# Mutating a minibinder against a DUF5655 protein

The target is a bacterial DUF5655 domain-containing protein.

Target sequence: MLLSLLSQYLEEVEAIINKLREVYVESYEEEVLAPDRINLQIRIRFLTGYLLELNEAVVVESAQLKYLSYRYHFQDKQNHLIFRYDNAPHFPNLDSFPHHKHLKNKVIATHKPSIDEVVQEVDRFITN

Starting binder: MRLRFEQSPDGFEISPEIPAADSDGPVRATLVGPNDLKWRDAYAALRELMREAGFPDPDTDTSERGAATATLLLRAKSVLARALNR

Predicted starting complex, target first:
């Protein structure tokens, strides 16, 4: 029995993915660990060969979504990193700790983006 | 419980899973089909495979496993409708 807030969350993610053109969802996995707790993994393949991976671990606390962990990874068709956002606690000296963004050659401070913001960034990159 | 979906140009696979009632391991069903299969046909086939695999009947089983099966059917319907309606 899934809480309505998590059902809304899943619908919102699907709506964002449905905005993408010339893609297919290479894999999609949702794991309900409890009525208030979901893991979501999605791999989105662009027909041009780019790959966007979206991973979130989400819990409902106090009638709000909390994002326990996330990883948004974007790569080219040769599997080389273009960018990745995640909150793995490996960079304690960044002002945004644990949040950070990987680029090809560096890690920078960043706030957690929404999935919609990540998708927009990907669209800008591909259509640039 | 878990719902896994995969797709390539060659076809798709969808696998709902719930914990077993005892320690025998999870109950899982897997449907493999072509991408041009209509989603309603895929959903009907998946429901039959789930019944054959031993998922509880969500209409008559009031346990947590019955509720989980009902949820998986709703989620599978949504995923199939999105993936096979394109």
């Amino acid at each position: 029995m899934l809480l309505s807030l998590l059902s809304q969350y899943l619908e919102e993610v699907e709506a964002i993915i449905n905005k993408l053109r010339e893609v297919y969802v290479e894999s999609y996995e949702e794991e309900v660990l409890a009525p208030d707790r979901i893991n979501l993994q999605i791999r989105i393949r662009f027909l041009t060969g780019y790959l966007l991976e979206l991973n979130e671990a989400v819990v409902v606390e106090s009638a709000q979504l909390k994002y326990l962990s996330y990883r948004y990874h974007f790569q080219d068709k040769q599997n080389h990193l273009i960018f990745r956002y995640d909150n793995a606690p490996h960079f304690p000296n960044l002002d945004s700790f644990p949040h950070h963004k990987h680029l090809k050659n560096k890690v920078i401070a960043t706030h957690k983006p929404s999935i919609d913001e990540v998708v927009q960034e990907v669209d800008r990159f591909i259509t640039n | 419980m878990r719902l896994r979906f995969e797709q390539s140009p060659d076809g798709f696979e969808i696998s709902p899973e719930i914990p077993a009632a005892d320690s025998d391991g999870p109950v899982r069903a897997t449907l493999v089909g072509p991408n041009d299969l209509k989603w309603r046909d895929a959903y009907a086939a998946l429901r039959e495979l789930m019944r054959e695999a031993g998922f509880p009947d969500p209409d008559t089983d009031t346990s947590e496993r019955g509720a989980a099966t009902a949820t998986l059917l709703l989620r599978a319907k949504s995923v199939l409708a999105r993936a096979l309606n394109r």

Every structure and binding outcome here is computed rather than measured.

1. Is R4Q/S8A/V79A bad news for binding? In the starting binder, V79 on the second helix rests on target Y28, while R4 and S8 on the first strand only graze the target. Yes, predicted binding suffers. Q4 meets target E29, but A79 has no steady partner, perhaps because alanine is too short to reach the ring.

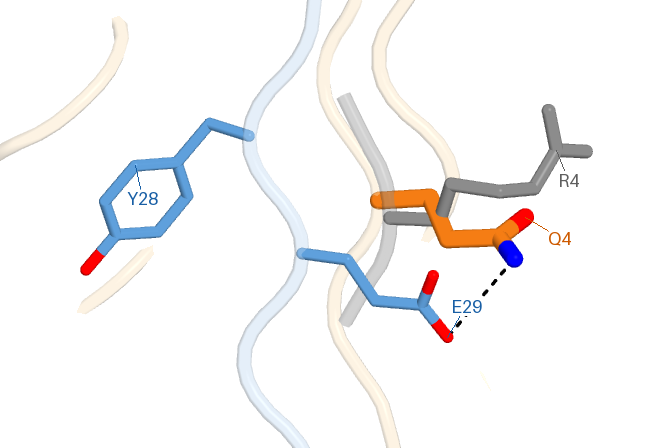
R4Q beside target Y28 and E29, with the old side chain gray, the new one orange and target residues blue. The close-ups each come from a single predicted structure, whose polar contacts are dashed; the text goes by what most predictions agree on, which may be fewer bonds.

2. Does R2H/R75L help, hurt or do nothing? Binder R2 forms salt bridges with target E29 and E31, and binder R75 with target E14 and E30. It hurts predicted binding badly. No reliable binding arrangement emerges, plausibly because this acidic surface loses two positively charged partners.

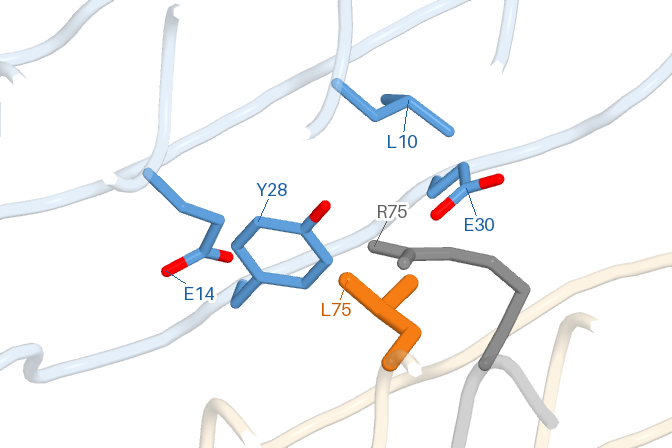
R75L with target L10, E14, Y28 and E30.

3. What is the impact of F5Y/P26R/T71W? Binder F5 lies against target Y28, T71 brushes the target's first two residues, and P26 has no steady contact. The predicted impact is positive, and this becomes the running best. Y5 keeps the old contacts, R26 stays unengaged, and W71 covers target M1, L2, S7 and L10. That extra packing may help, though no mutation is tested alone.

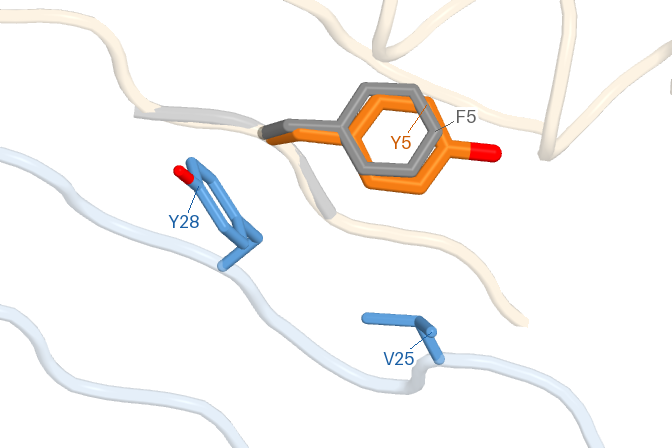
F5Y with target V25 and Y28.

4. How does L3F/E6D bind compared with the running best? Binder L3 pairs its backbone with target E30, and E6 leans on target S27. It is predicted to bind more weakly. F3 reaches target Y28 while binder V79 loses it, suggesting competition for space, and the shorter D6 only skims the target's strand.

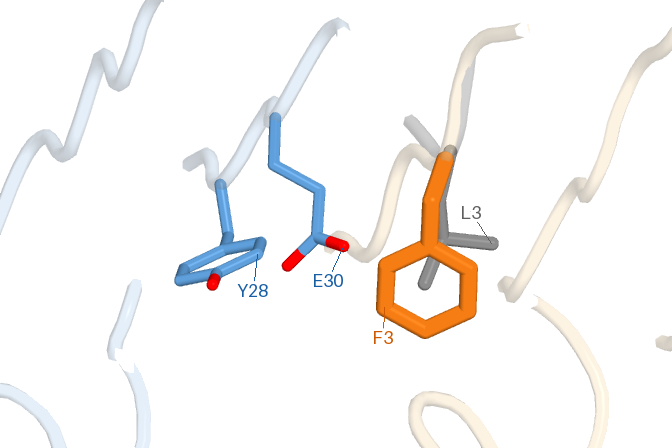
L3F with target Y28 and E30.

5. Does L3R/Y5I/R82Q weaken or strengthen the association? Binder L3 and Y5 make backbone hydrogen bonds to target E30 and Y28, and R82 touches target E14 and N18. It greatly weakens the modelled association. The binder cannot be placed reliably, so there are no contacts to tell us which mutation is responsible.

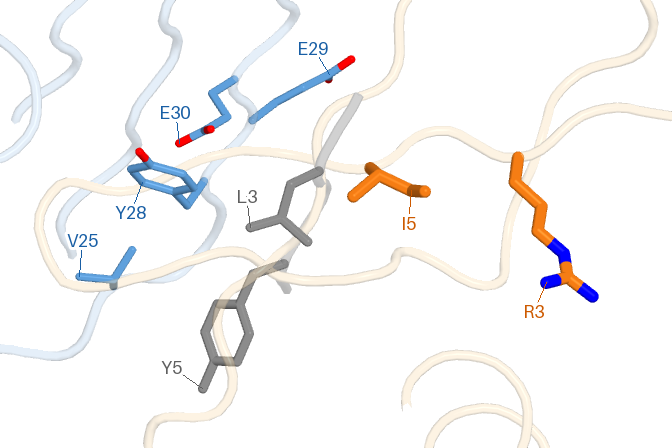
L3R/Y5I laid onto the earlier design's pose, with target V25, Y28, E29 and E30.

6. Is Y5E/Q7F/S8Q bad news? Binder Y5 and Q7 pair with the target's strand at Y28 and E26, while S8 grazes target Y24. Yes, predicted binding suffers severely, and no convincing complex forms. One possible cause is the exchange of an aromatic ring for a negative charge beside an already acidic strand.

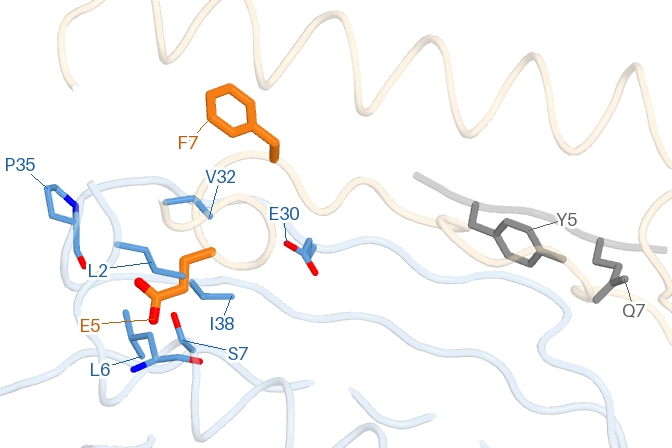
Y5E/Q7F laid onto the earlier design's pose, with target residues including L6, E30 and V32.

7. Is V79F/A83F helpful, harmful or neutral? Binder V79 touches target Y28, while A83, a helical turn away, has no steady partner. It is predicted to help and becomes the running best. F79 contacts target E14 and Y28, and F83 settles against target E14, I17, N18 and V25, probably covering a partly hydrophobic patch beyond alanine's reach.

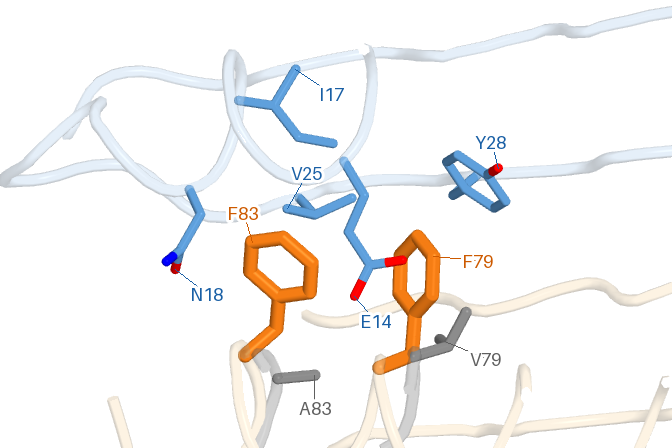
V79F/A83F with target E14, I17, N18, V25 and Y28.

8. How does E13S/F79V compare with the running best? Binder E13 has no lasting target contact, and F79 lies on target E14 and Y28. It is predicted to bind more tightly, and both mutations carry forward. S13 stays unengaged, V79 touches target Y28, and binder Y5 gains packing on that ring. Valine may leave its neighbors more room, though E13S could also help by reducing negative charge.

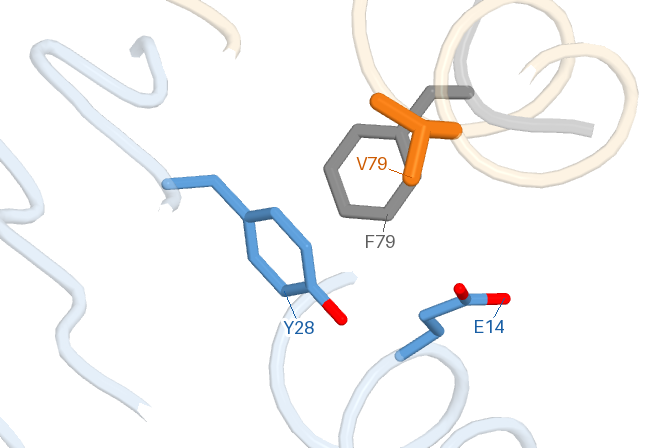
F79V with target E14 and Y28.

9. Does M1Y/S78R strengthen or weaken the association? Binder M1 pairs with target V32, and S78 hydrogen-bonds to target E14. It sharply weakens the predicted association. Yet Y1 keeps the backbone pairing and R78 gains a salt bridge to target E11. Binder W71 loses target L10 and E30, hinting at a shifted helix, but the contacts do not readily explain so large a drop.

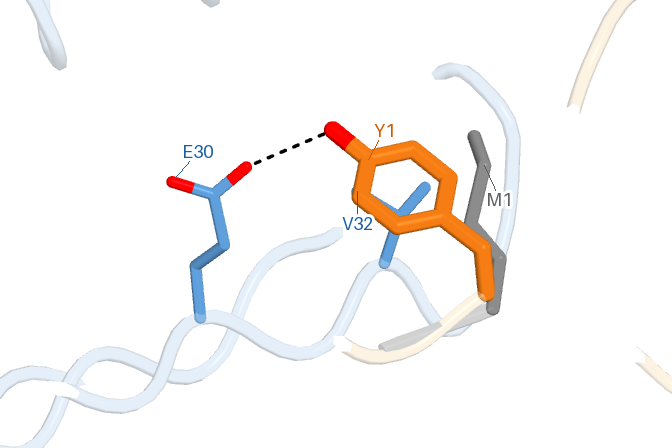
M1Y with target E30 and V32.

10. Is M1A/L3E/R75I bad news for binding? Binder M1 and L3 rest on target V32 and E30, and R75 bridges target E14 and E30. Yes, predicted binding falls steeply, with no dependable placement of the binder. Removing a positive charge while adding a negative one near target E30 is a likely problem.

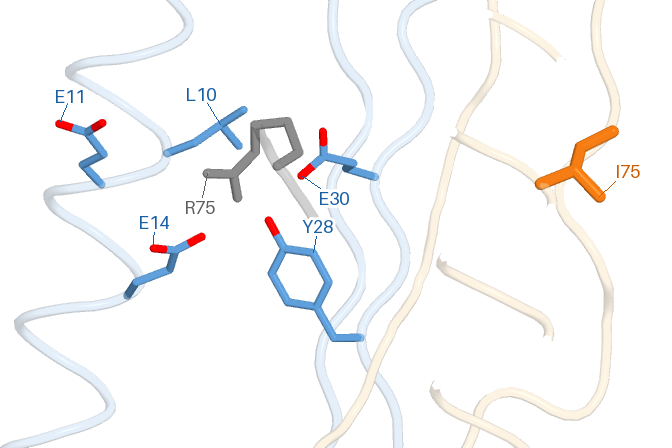
R75I laid onto the earlier design's pose, with target L10, E11, E14, Y28 and E30.

11. Does E6V/S8W help, hurt or do nothing? Binder E6 and S8 only brush the target's strand between Y24 and S27. It is about neutral in the prediction, so the running best stays. V6 remains marginal and W8 finds no steady partner, suggesting that these side chains contribute little.

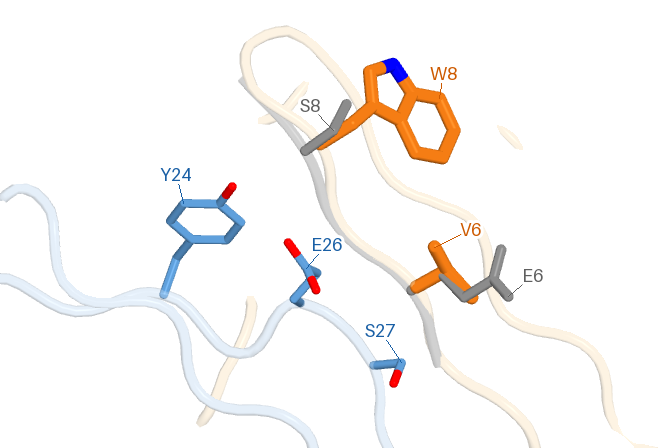
E6V/S8W with target Y24, E26 and S27.

12. What is the impact of R75F/R86G? Besides its salt bridges, binder R75 touches target L10 and hydrogen-bonds to target Y28, while the terminal R86 hydrogen-bonds to target N18 and the L20 backbone. The predicted impact is strongly negative. F75 lies against target L10 and E14, and G86 hardly reaches target N18. Packing apparently cannot replace the lost polar bonds.

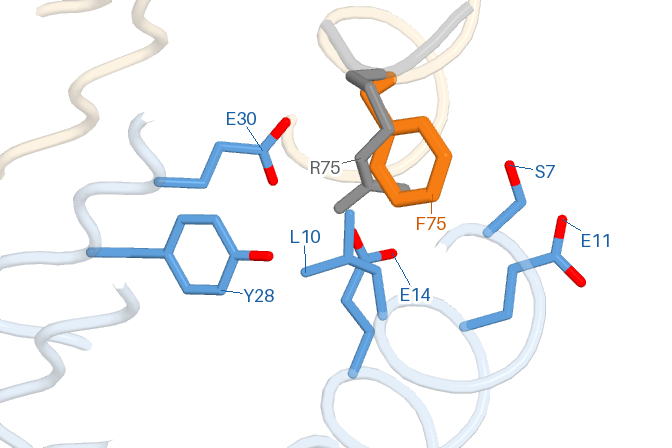
R75F with target residues including L10, E14, Y28 and E30.

13. How does L3V/F83I bind compared with the running best? Binder L3 sits on target E30, and F83 on target E14, I17, V25 and Y28. It is expected to bind far more weakly. V3 preserves leucine's contacts, whereas I83 holds none steadily, making the missing ring the likelier cause.

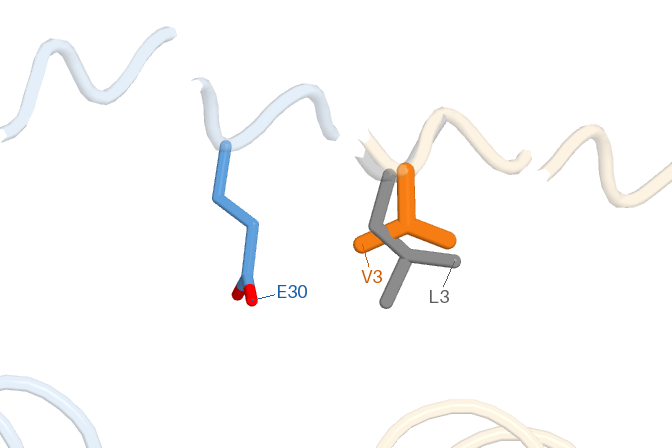
L3V with target E30.

14. Does R75E/R86L weaken or strengthen the association? Binder R75 pairs with target E14 and E30, and R86 bonds to target N18 and L20. It weakens the computed association. L86 trades hydrogen bonds for packing on target N18 and V23, while E75 puts a negative charge near both glutamates, which probably repel it.

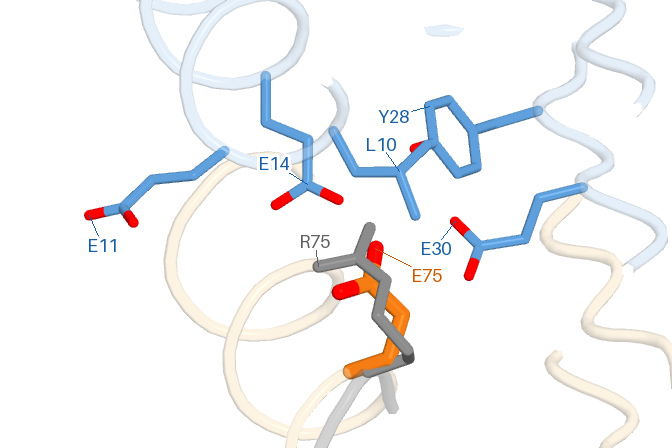
R75E with target L10, E11, E14, Y28 and E30.

15. Is W71H/R82T bad news? Binder W71 covers target L3, L6, S7 and L10 and hydrogen-bonds to target E30, while R82 touches target E11, E14 and N18. No, predicted binding is about the same, and the running best stays. H71 touches only target L2 and T82 only target N18, so the larger side chains' extra contacts seem dispensable here.

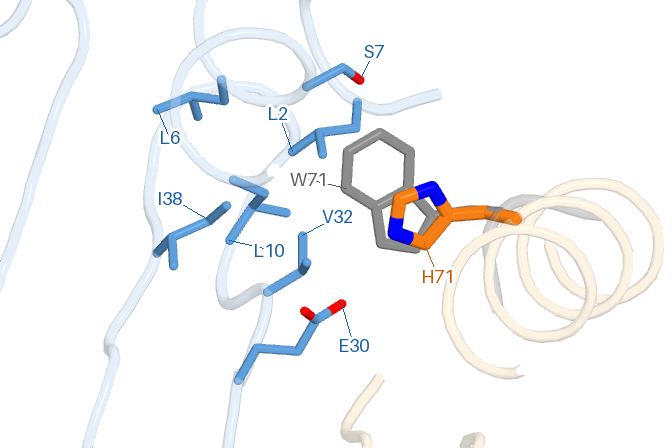
W71H with target residues including L2, L6, S7, L10 and E30.

16. Is S78Y/V79H helpful, harmful or neutral? Binder S78 hydrogen-bonds to target E14, and V79 rests on target Y28. It hurts predicted binding. Y78 makes only glancing contact, while H79 keeps target Y28 and hydrogen-bonds to target E14 and E30. Binder L3, Y5 and W71 each lose some packing, so the added bulk may disturb the fit.

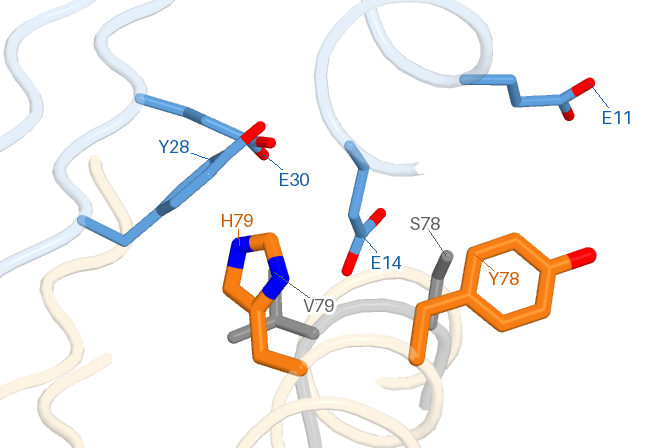
S78Y/V79H with target E11, E14, Y28 and E30.

The best overall is design 8, which differs from the start by F5Y/E13S/P26R/T71W/A83F and is predicted to bind far better.

Final binder: MRLRYEQSPDGFSISPEIPAADSDGRVRATLVGPNDLKWRDAYAALRELMREAGFPDPDTDTSERGAATAWLLLRAKSVLARFLNR

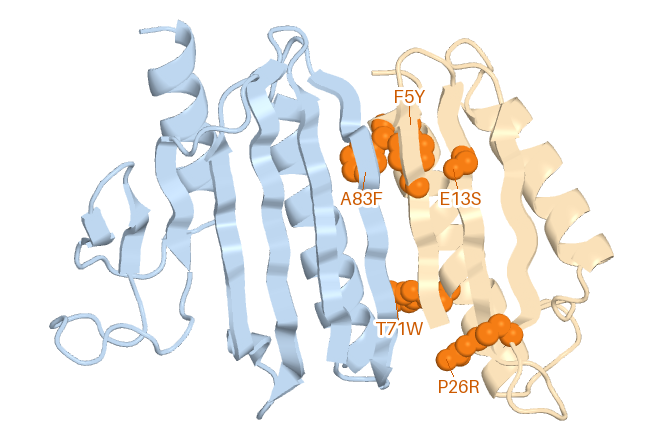
The final complex, with the target pale blue, the binder pale orange and side chains that differ from the start as orange spheres.

The predictions favor a binder that pairs one strand with the target's strand and lays a helix alongside. Binder positions 1, 3, 5 and 7 make backbone hydrogen bonds to target V32, E30, Y28 and E26. The favored strand has methionine at 1, leucine at 3, an aromatic ring at 5 and arginines at 2 and 4 facing target E29.

On the binder's helix, the predictions favor arginine at 75 between target E14 and E30, a small polar serine at 78, a compact valine at 79 against target Y28, and phenylalanine at 83 over target I17 and V25. Binder R86 adds hydrogen bonds just beyond the helix, while positions 6, 8, 71 and 82 appear more tolerant. Because the mutations come in groups, each preference is an inference, but the predictions argue against adding acidic residues opposite the target's glutamates, crowding binder positions 78 and 79, or giving up binder R75 or F83.